Target, UDP-N-acetylglucosamine transferase subunit ALG13 from Erysiphe: MNIEHLTRRECLVTTGATAPFPDLIKSALSHRSLQALADHEFTHITYQCGQSLEVFKQWKPKITYDLELNAFDFNHKGLIEEMERCKAKEGVSRTGLVICHAGAGTVLEVLRNGIPMVIIPNDSLMENHQMELADELDRQGYATKSMVRNLHSAIRKACTKETRIWNGQNASLAPIINEVVCCEEDTKVHQN

Starting nanobody (VHH), numbered sequentially along the chain: QVQLQESGGGLVQAGGSLRLSCAASGIISSNHQMAWYRQTPGKQRERIAIINSSRDTWYVDSVKGRFTISRDDAKNTMYLQMNSLIPEDTAVYYCNLKYTTPDEALQFWGRGTQVTVSS

Predicted structure:
């Protein structure tokens, strides 16, 4: 008598809204990435593909390890519902995972929700502060930073390590946030 | 309620063959995935073969070319044909059935069957 009701565990893959990141979608659809998630008892994966929705359709494998895959291009309401599904809820769901590019808005939203994350900087954006943010969050234990080609091992690492939870008042994270805000404000001043 | 029962395990010489069966009973959606896993002492359970409802298949590299998974939906039975067995194939083999929809995820395990390959 070995009946197991798998508690829902959801992974969100997001490429953001402003630039395509097809290589992230391809890597997150690879057999090695799907195996990593299935081995950690994930049940569902949602892909926010942006402009890369056709890449999802073309690259989706026939064997998905019984993960339920869902994809969409853009959500006008942002990612609130998708991130909510990645949170632990007693009797409903386990803590999931967010795999994202290093956009500051997305990263801060994931931190506020207390969800483990893998950060994959998008080289096509050429944003040095994305790499610096990802490195510092990894160093402090808030995230797992990696590259597209190593996504599967980053998933396994993120699922096995204890993720430090940001409470919004942690002084050790404030320098990272201030640096990102400062760079964005400097850009706006120079552009005016 | 779904129940899974494995059969066909046993002792076999290296180079030999075995055929494992997994009979499923109960009400099962036709879109379920079935799989074989195996576990050796001191190691984590390993996924070795998958077959979905469309009969697409996947195999781990260590068994590819030697093992063949199949299913007979009329009998609700999955099979694993294991050829060219080597001592490293010695393990407890488990049948697995998964059914995942947007709203739920269910998983069922058999009790396992021992396969022992002697040199």
């Amino acid at each position: 008598m070995n009946i197991e009701h798998l508690t829902r565990r959801e992974c969100l893959v997001t490429t953001g809204a402003t630039a395509p990141f097809p290589d992230l979608i391809k890597s997150a659809l690879s057999h090695r990435s799907l195996q990593a998630l299935a081995d950690h008892e994930f049940t569902h994966i949602t892909y926010q593909c942006g402009q890369s929705l056709e890449v999802f359709k073309q690259w989706k494998p026939k064997i998905t390890y019984d993960l339920e895959l869902n994809a969409f291009d853009f959500n006008h309401k942002g990612l609130i519902e998708e991130m909510e599904r990645c949170k632990a809820k007693e009797g409903v769901s386990r803590t999931g995972l967010v795999i994202c590019h290093a956009g500051a808005g997305t990263v801060l939203e994931v931190l506020r929700n207390g969800i483990p994350m893998v950060i994959i900087p998008n080289d096509s954006l050429m944003e040095n502060h994305q790499m610096e943010l990802a490195d510092e969050l990894d160093r402090q234990g808030y995230a797992t930073k990696s590259m597209v080609r190593n996504l599967h091992s980053a998933i396994r690492k993120a699922c096995t390590k204890e993720t430090r939870i940001w409470n919004g008042q942690n002084a050790s994270l404030a320098p990272i946030i201030n640096e990102v805000v400062c760079c964005e404000e400097d850009t706006k001043v120079h552009q005016n | 309620q779904v129940q899974l029962q494995e059969s066909g395990g046993g002792l076999v010489q290296a180079g030999g063959s075995l055929r494992l069966s997994c009979a499923a009973s109960g009400i099962i959606s036709s879109n379920h995935q079935m799989a074989w896993y195996r576990q050796t002492p001191g190691k984590q359970r390993e996924r070795i073969a998958i077959i979905n409802s469309s009969r697409d298949t996947w195999y781990v590299d260590s068994v590819k070319g030697r093992f063949t998974i199949s299913r007979d939906d009329a009998k609700n039975t999955m099979y694993l044909q294991m050829n060219s067995l080597i001592p490293e194939d010695t393990a407890v083999y488990y049948c697995n059935l998964k059914y995942t929809t947007p709203d739920e995820a269910l998983q069922f395990w058999g009790r396992g069957t021992q396969v022992t390959v002697s040199s």

All structures and binding outcomes described here were predicted by computation, and none was measured in an assay.

## Mutant 1: I50Q/L106P

The I50Q/L106P variant was predicted to bind far less tightly than the current lead, the starting nanobody. In the lead, Ile50 of CDR2 lay against target Ile63 and Tyr65, and Leu106 of CDR3 against target His5. The mutant could not be placed reliably on the target. Glutamine may have been too polar for the hydrophobic patch, and proline may have distorted CDR3, but their effects could not be separated.

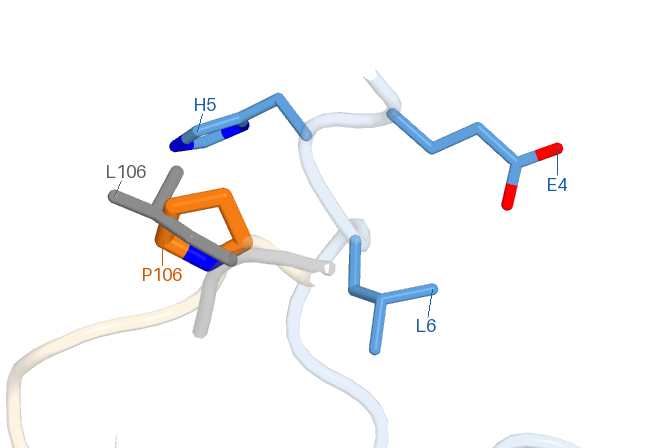
L106P near target Glu4, His5 and Leu6, with the variant laid onto the earlier design's pose (old side chain gray, new side chain orange, target residues blue). These views use one predicted model apiece and draw its polar contacts as dashes; the text follows the consensus of the predictions, so the two can differ.

## Mutant 2: T100N

In comparison to the current lead, the binder carrying T100N showed a predicted loss of affinity. Thr100, in CDR3, had hydrogen-bonded to the backbone of target Asp66, whereas no dependable binding mode emerged with asparagine. Although also polar, asparagine carries its donor farther from the main chain and lacks threonine's branching, so it may not have suited the same geometry.

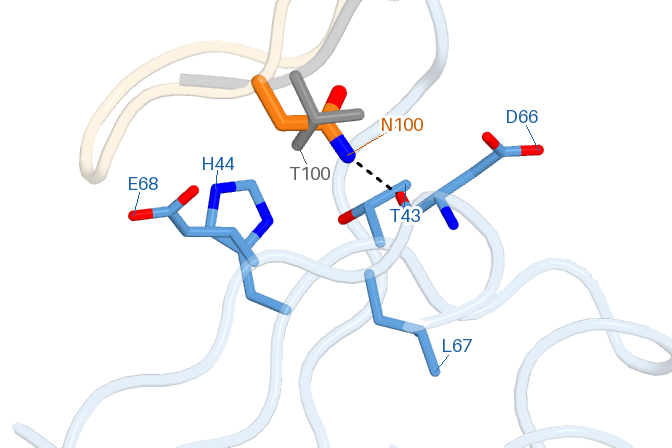
T100N with target Thr43, His44, Asp66, Leu67 and Glu68.

## Mutant 3: D56W

For D56W, predicted affinity was sharply down. Asp56 of CDR2 had rested against target Lys62 and Ile63, and the mutant's position on the target was uncertain. The large indole may have crowded this loop, and it also removed a negative charge beside the lysine.

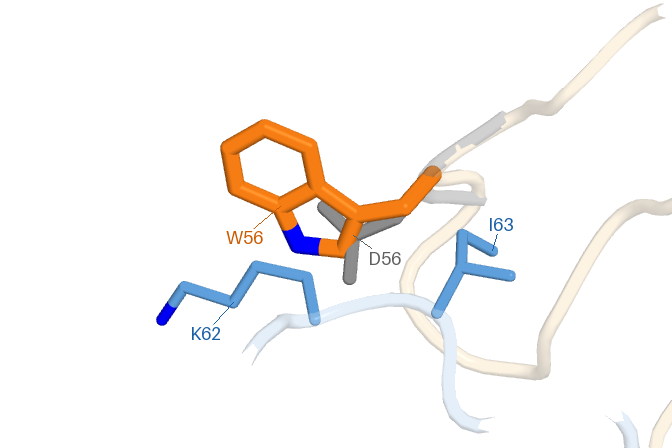
D56W with target Lys62 and Ile63.

## Mutant 4: A105P

The A105P variant was expected to bind much more weakly than the current lead. Ala105, in CDR3, had formed a main-chain hydrogen bond with target Leu6 and touched the side of the target at Leu6 and Thr43. The model did not settle on a convincing complex for the mutant. Proline has no amide hydrogen and restricts the backbone, which probably interfered with pairing along the target's N-terminal strand.

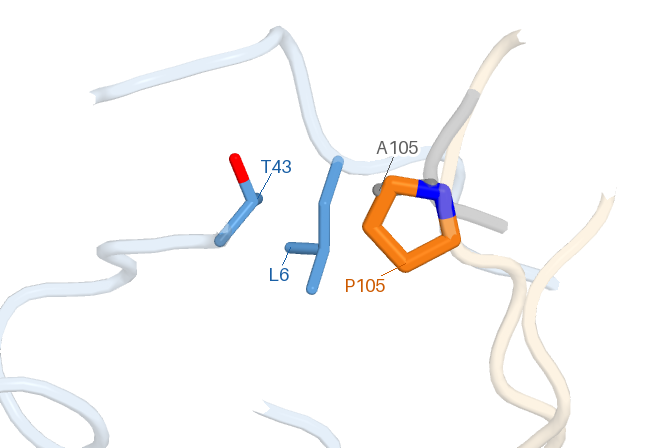
A105P with target Leu6 and Thr43.

## Mutant 5: S54R

Relative to the current lead, the binder carrying S54R showed essentially no change in predicted affinity. Neither serine nor arginine at this CDR2 position made lasting contact with the target, which likely explained why a long, positive side chain mattered so little. The mutation was not kept.

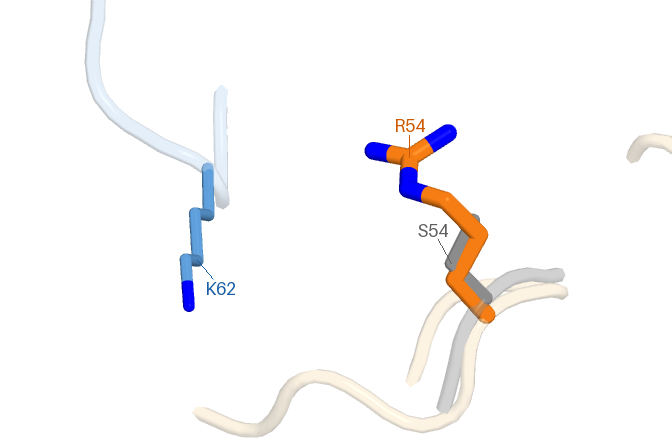
S54R with target Lys62.

## Mutant 6: Q33V

With Q33V, computed affinity fell below that of the current lead. Gln33 of CDR1 had lain against target Asp66 and hydrogen-bonded to its backbone. Valine's short, nonpolar side chain cannot make that bond, a plausible cause of the loss, although the mutant's pose was too uncertain to show its contacts.

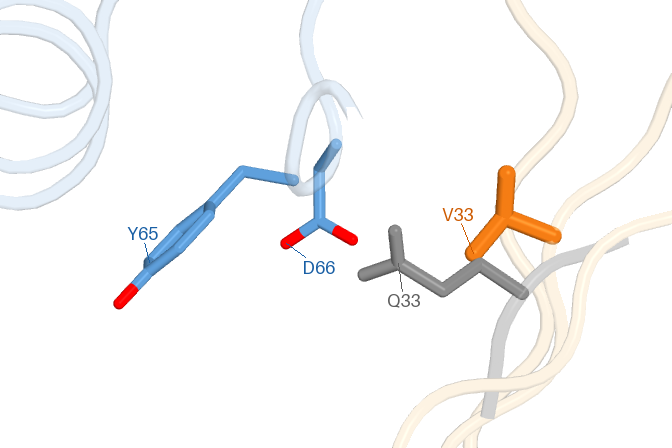
Q33V with target Tyr65 and Asp66.

## Mutant 7: N52R/F108M

The N52R/F108M variant was predicted to bind less tightly than the current lead. Asn52 of CDR2 had hydrogen-bonded to the backbone of target Lys62 and touched Ile63. Arg52 instead formed a salt bridge with target Asp39 and lay against Tyr65. In CDR3, Met108 kept the phenylalanine's contact with target Ile3 and added one with Asn2.

The binder also shifted on the target. Its framework Arg47 exchanged Asp39 for Glu41 as a salt-bridge partner, Ser53 hydrogen-bonded to target Asp66, and Ser54 reached target Ile63, while binder Gln33 lost its hold on Asp66. The new interactions apparently did not compensate for those displaced, though this mutant alone could not show which mutation was responsible.

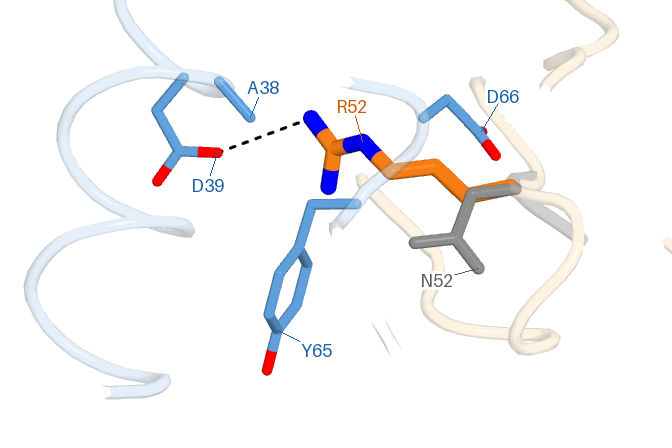
N52R with target Ala38, Asp39, Tyr65 and Asp66, with the old binder laid onto the new pose.

## Mutant 8: D103R/L106V

Compared with the current lead, the binder carrying D103R/L106V showed a predicted gain in affinity, and it became the new lead. Both mutations lay in CDR3. Asp103 had only grazed target His44, and Arg103 found no consistent partner. Val106 preserved the leucine's contact with target His5, and neighboring Gln107 gained packing against target Glu4.

Valine favors an extended backbone and may have steadied this segment against the target strand. The charge reversal at position 103 may also have contributed, but neither mutation was tested alone.

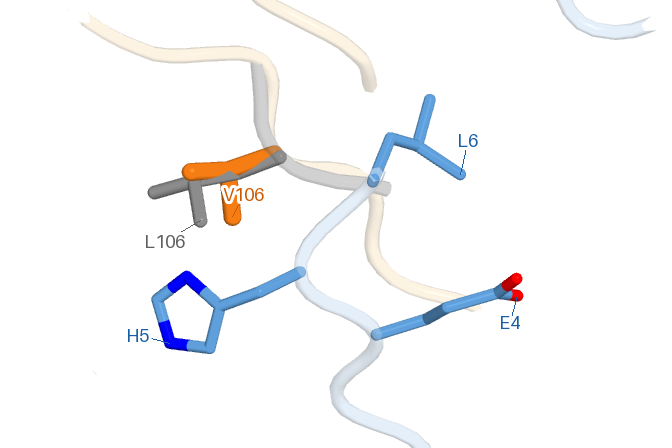
L106V with target Glu4, His5 and Leu6.

## Mutant 9: S54D

For S54D, predicted affinity was about level with that of the current lead, which was retained. Like serine and arginine, aspartate at this CDR2 position did not engage the target persistently. Indifference to either charge suggested that the side chain lay outside the working interface.

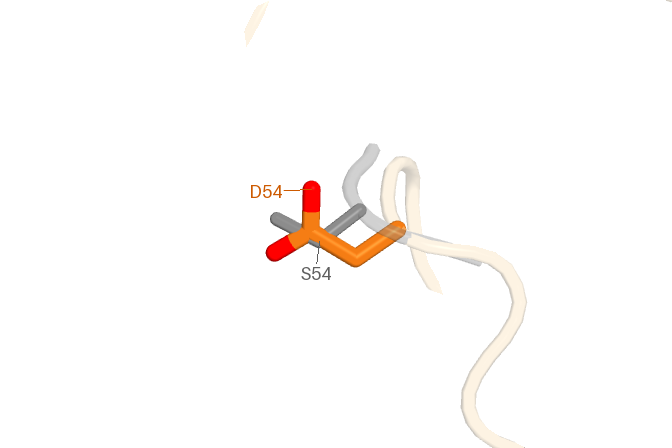
S54D, with no target residue close enough to be drawn.

## Mutant 10: E104G

The E104G variant was predicted to bind far more tightly than the current lead and replaced it. Glu104 of CDR3 had made only marginal contact with target His5 and His44. Gly104 lightly brushed target Leu6, Thr7, Arg8, Thr43 and His44. The adjacent binder residue Arg103 gained a main-chain hydrogen bond with target Arg8, while binder Gln107 lost its packing against Leu6.

Glycine's small size and conformational freedom probably let the loop settle closer and extend its backbone pairing with the target. Removing a charge that had no strong partner may also have helped.

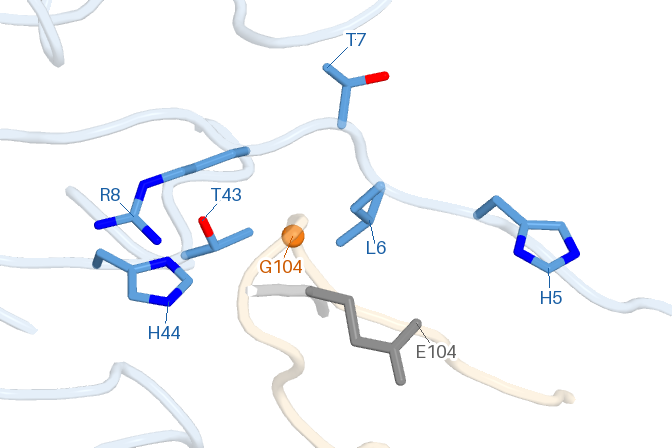
E104G with target His5, Leu6, Thr7, Arg8, Thr43 and His44.

## Mutant 11: Q33G/N52T

Against the current lead, the binder carrying Q33G/N52T showed a loss of computed affinity. In this lead, Gln33 lay against target Tyr65 and Asp66 and hydrogen-bonded to their backbone, whereas Gly33 scarcely reached Asp66. Thr52 similarly gave up the asparagine's bond to the Lys62 backbone, keeping only faint contact with target Lys62 and Ile63.

Binder Asp56 gained a salt bridge with Lys62 but left Ile63, and binder Tyr99 and Thr100 lost the hydrogen bonds from their backbone to Asp66. Removing both amide side chains appeared to loosen the grip on this target loop, with the share of each unresolved.

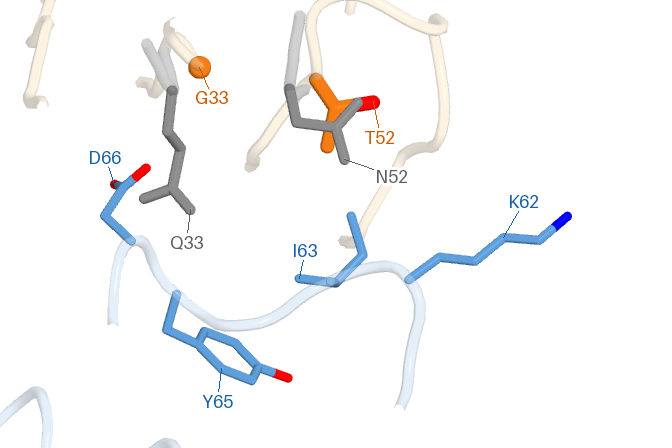
Q33G/N52T with target Lys62, Ile63, Tyr65 and Asp66.

## Mutant 12: Q107Y

With Q107Y, predicted affinity dropped steeply. Gln107 of CDR3 had engaged target Glu4 through main-chain pairing, a further hydrogen bond and packing. Tyr107 kept only the main-chain bond there and leaned on target Leu6 instead. Elsewhere, binder Tyr99 lost its backbone bond to Asp66, and binder Val106 its contact with Ile3. The rigid ring seemed a poor substitute for a flexible amide beside Glu4 and may have disturbed the rest of CDR3.

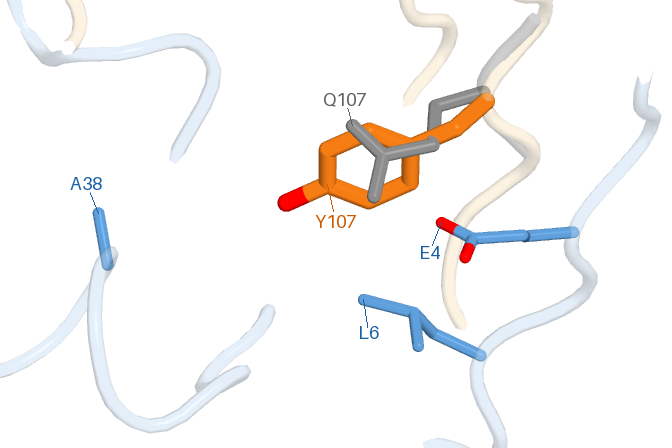
Q107Y with target Glu4, Leu6 and Ala38.

## Mutant 13: Q33V/P102Q

The Q33V/P102Q variant was expected to bind less tightly than the current lead. Val33 still touched target Asp66 but lacked the glutamine's contact with Tyr65 and its hydrogen bonding to the backbone of these residues. In CDR3, Gln102 retained the bond that the proline's backbone had made to target Arg8. Because Q33V alone had lowered predicted affinity in the starting design, it was the likelier cause, although a cost from losing proline's rigidity could not be excluded.

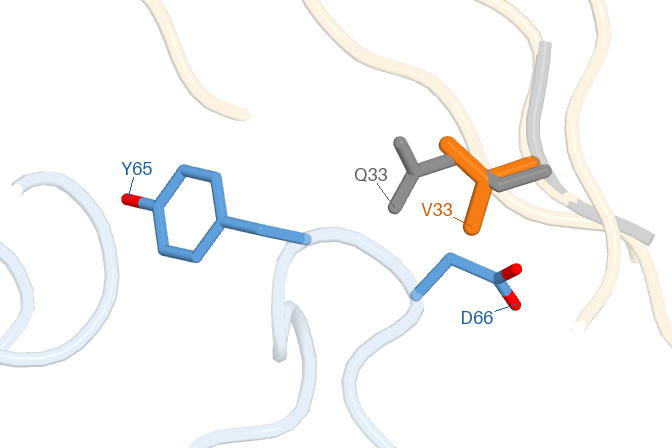
Q33V with target Tyr65 and Asp66.

## Mutant 14: F108M

In comparison to the current lead, the binder carrying F108M showed no appreciable change in predicted affinity, and the mutation was not adopted. Methionine, like phenylalanine, lay against target Ile3, although binder Val106 lost contact with His5 and binder Gln107 its packing against Glu4. Either hydrophobic side chain thus appeared adequate. This pointed to N52R as the likelier source of the loss in mutant 7, albeit in a different background.

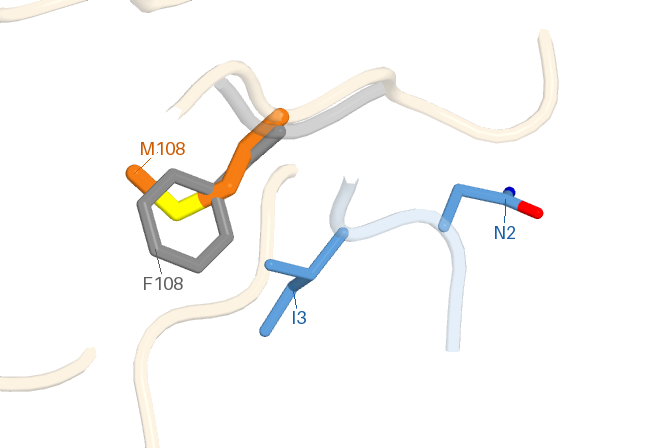
F108M with target Asn2 and Ile3.

## Mutant 15: Q33F

For Q33F, computed affinity was far below that of the current lead. Phe33 lay against target Asp66 but lost the glutamine's contact with Tyr65 and its hydrogen bonding to the target backbone. Binder Thr100 also lost the bond from its backbone to Asp66. Glycine, valine and phenylalanine all lack a hydrogen-bonding side chain, so the polar amide probably mattered more than size alone, with the ring's bulk perhaps adding to the penalty.

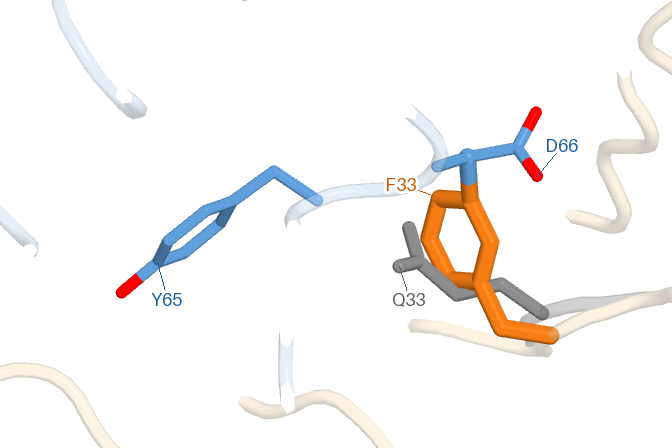
Q33F with target Tyr65 and Asp66.

## Final design and target preferences

The best design was mutant 10, which carried D103R/E104G/L106V. It was predicted to bind far more tightly than the starting nanobody, with a confidently modelled interface.

Final sequence: QVQLQESGGGLVQAGGSLRLSCAASGIISSNHQMAWYRQTPGKQRERIAIINSSRDTWYVDSVKGRFTISRDDAKNTMYLQMNSLIPEDTAVYYCNLKYTTPRGAVQFWGRGTQVTVSS

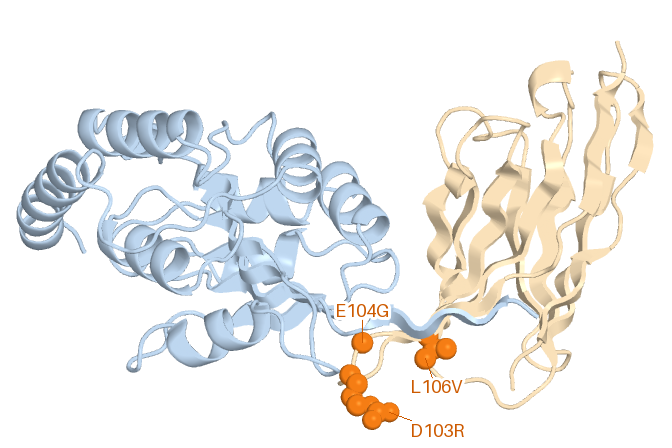
The whole final complex, with the target in pale blue, the binder in pale orange and the side chains that differ from the start as orange spheres.

The predictions favored an extended CDR3 running along the target's N-terminal segment, with binder Arg103, Ala105, Gln107 and framework Trp109 paired through the main chain to target Arg8, Leu6, Glu4 and Asn2, respectively. Glycine at binder position 104 gave the clearest benefit. Glutamine suited position 107 beside Glu4, and hydrophobic side chains at 106 and 108 covered target Ile3 and His5.

At the target's Lys62–Asp66 loop, the predictions favored precisely placed polar groups: binder Gln33 and Thr100 at Asp66 and, less certainly, Asn52 at the Lys62 backbone. Binder Ile50 and Trp58 covered target Ile63 and Tyr65, and binder Arg47 paired with Asp39, although none of these was varied alone. Position 54 tolerated either charge without benefit. The changes to avoid, by these predictions, were proline in the pairing stretch of CDR3, bulky aromatics at 33, 56 or 107, asparagine at 100, and loss of the hydrogen-bonding amide at 33.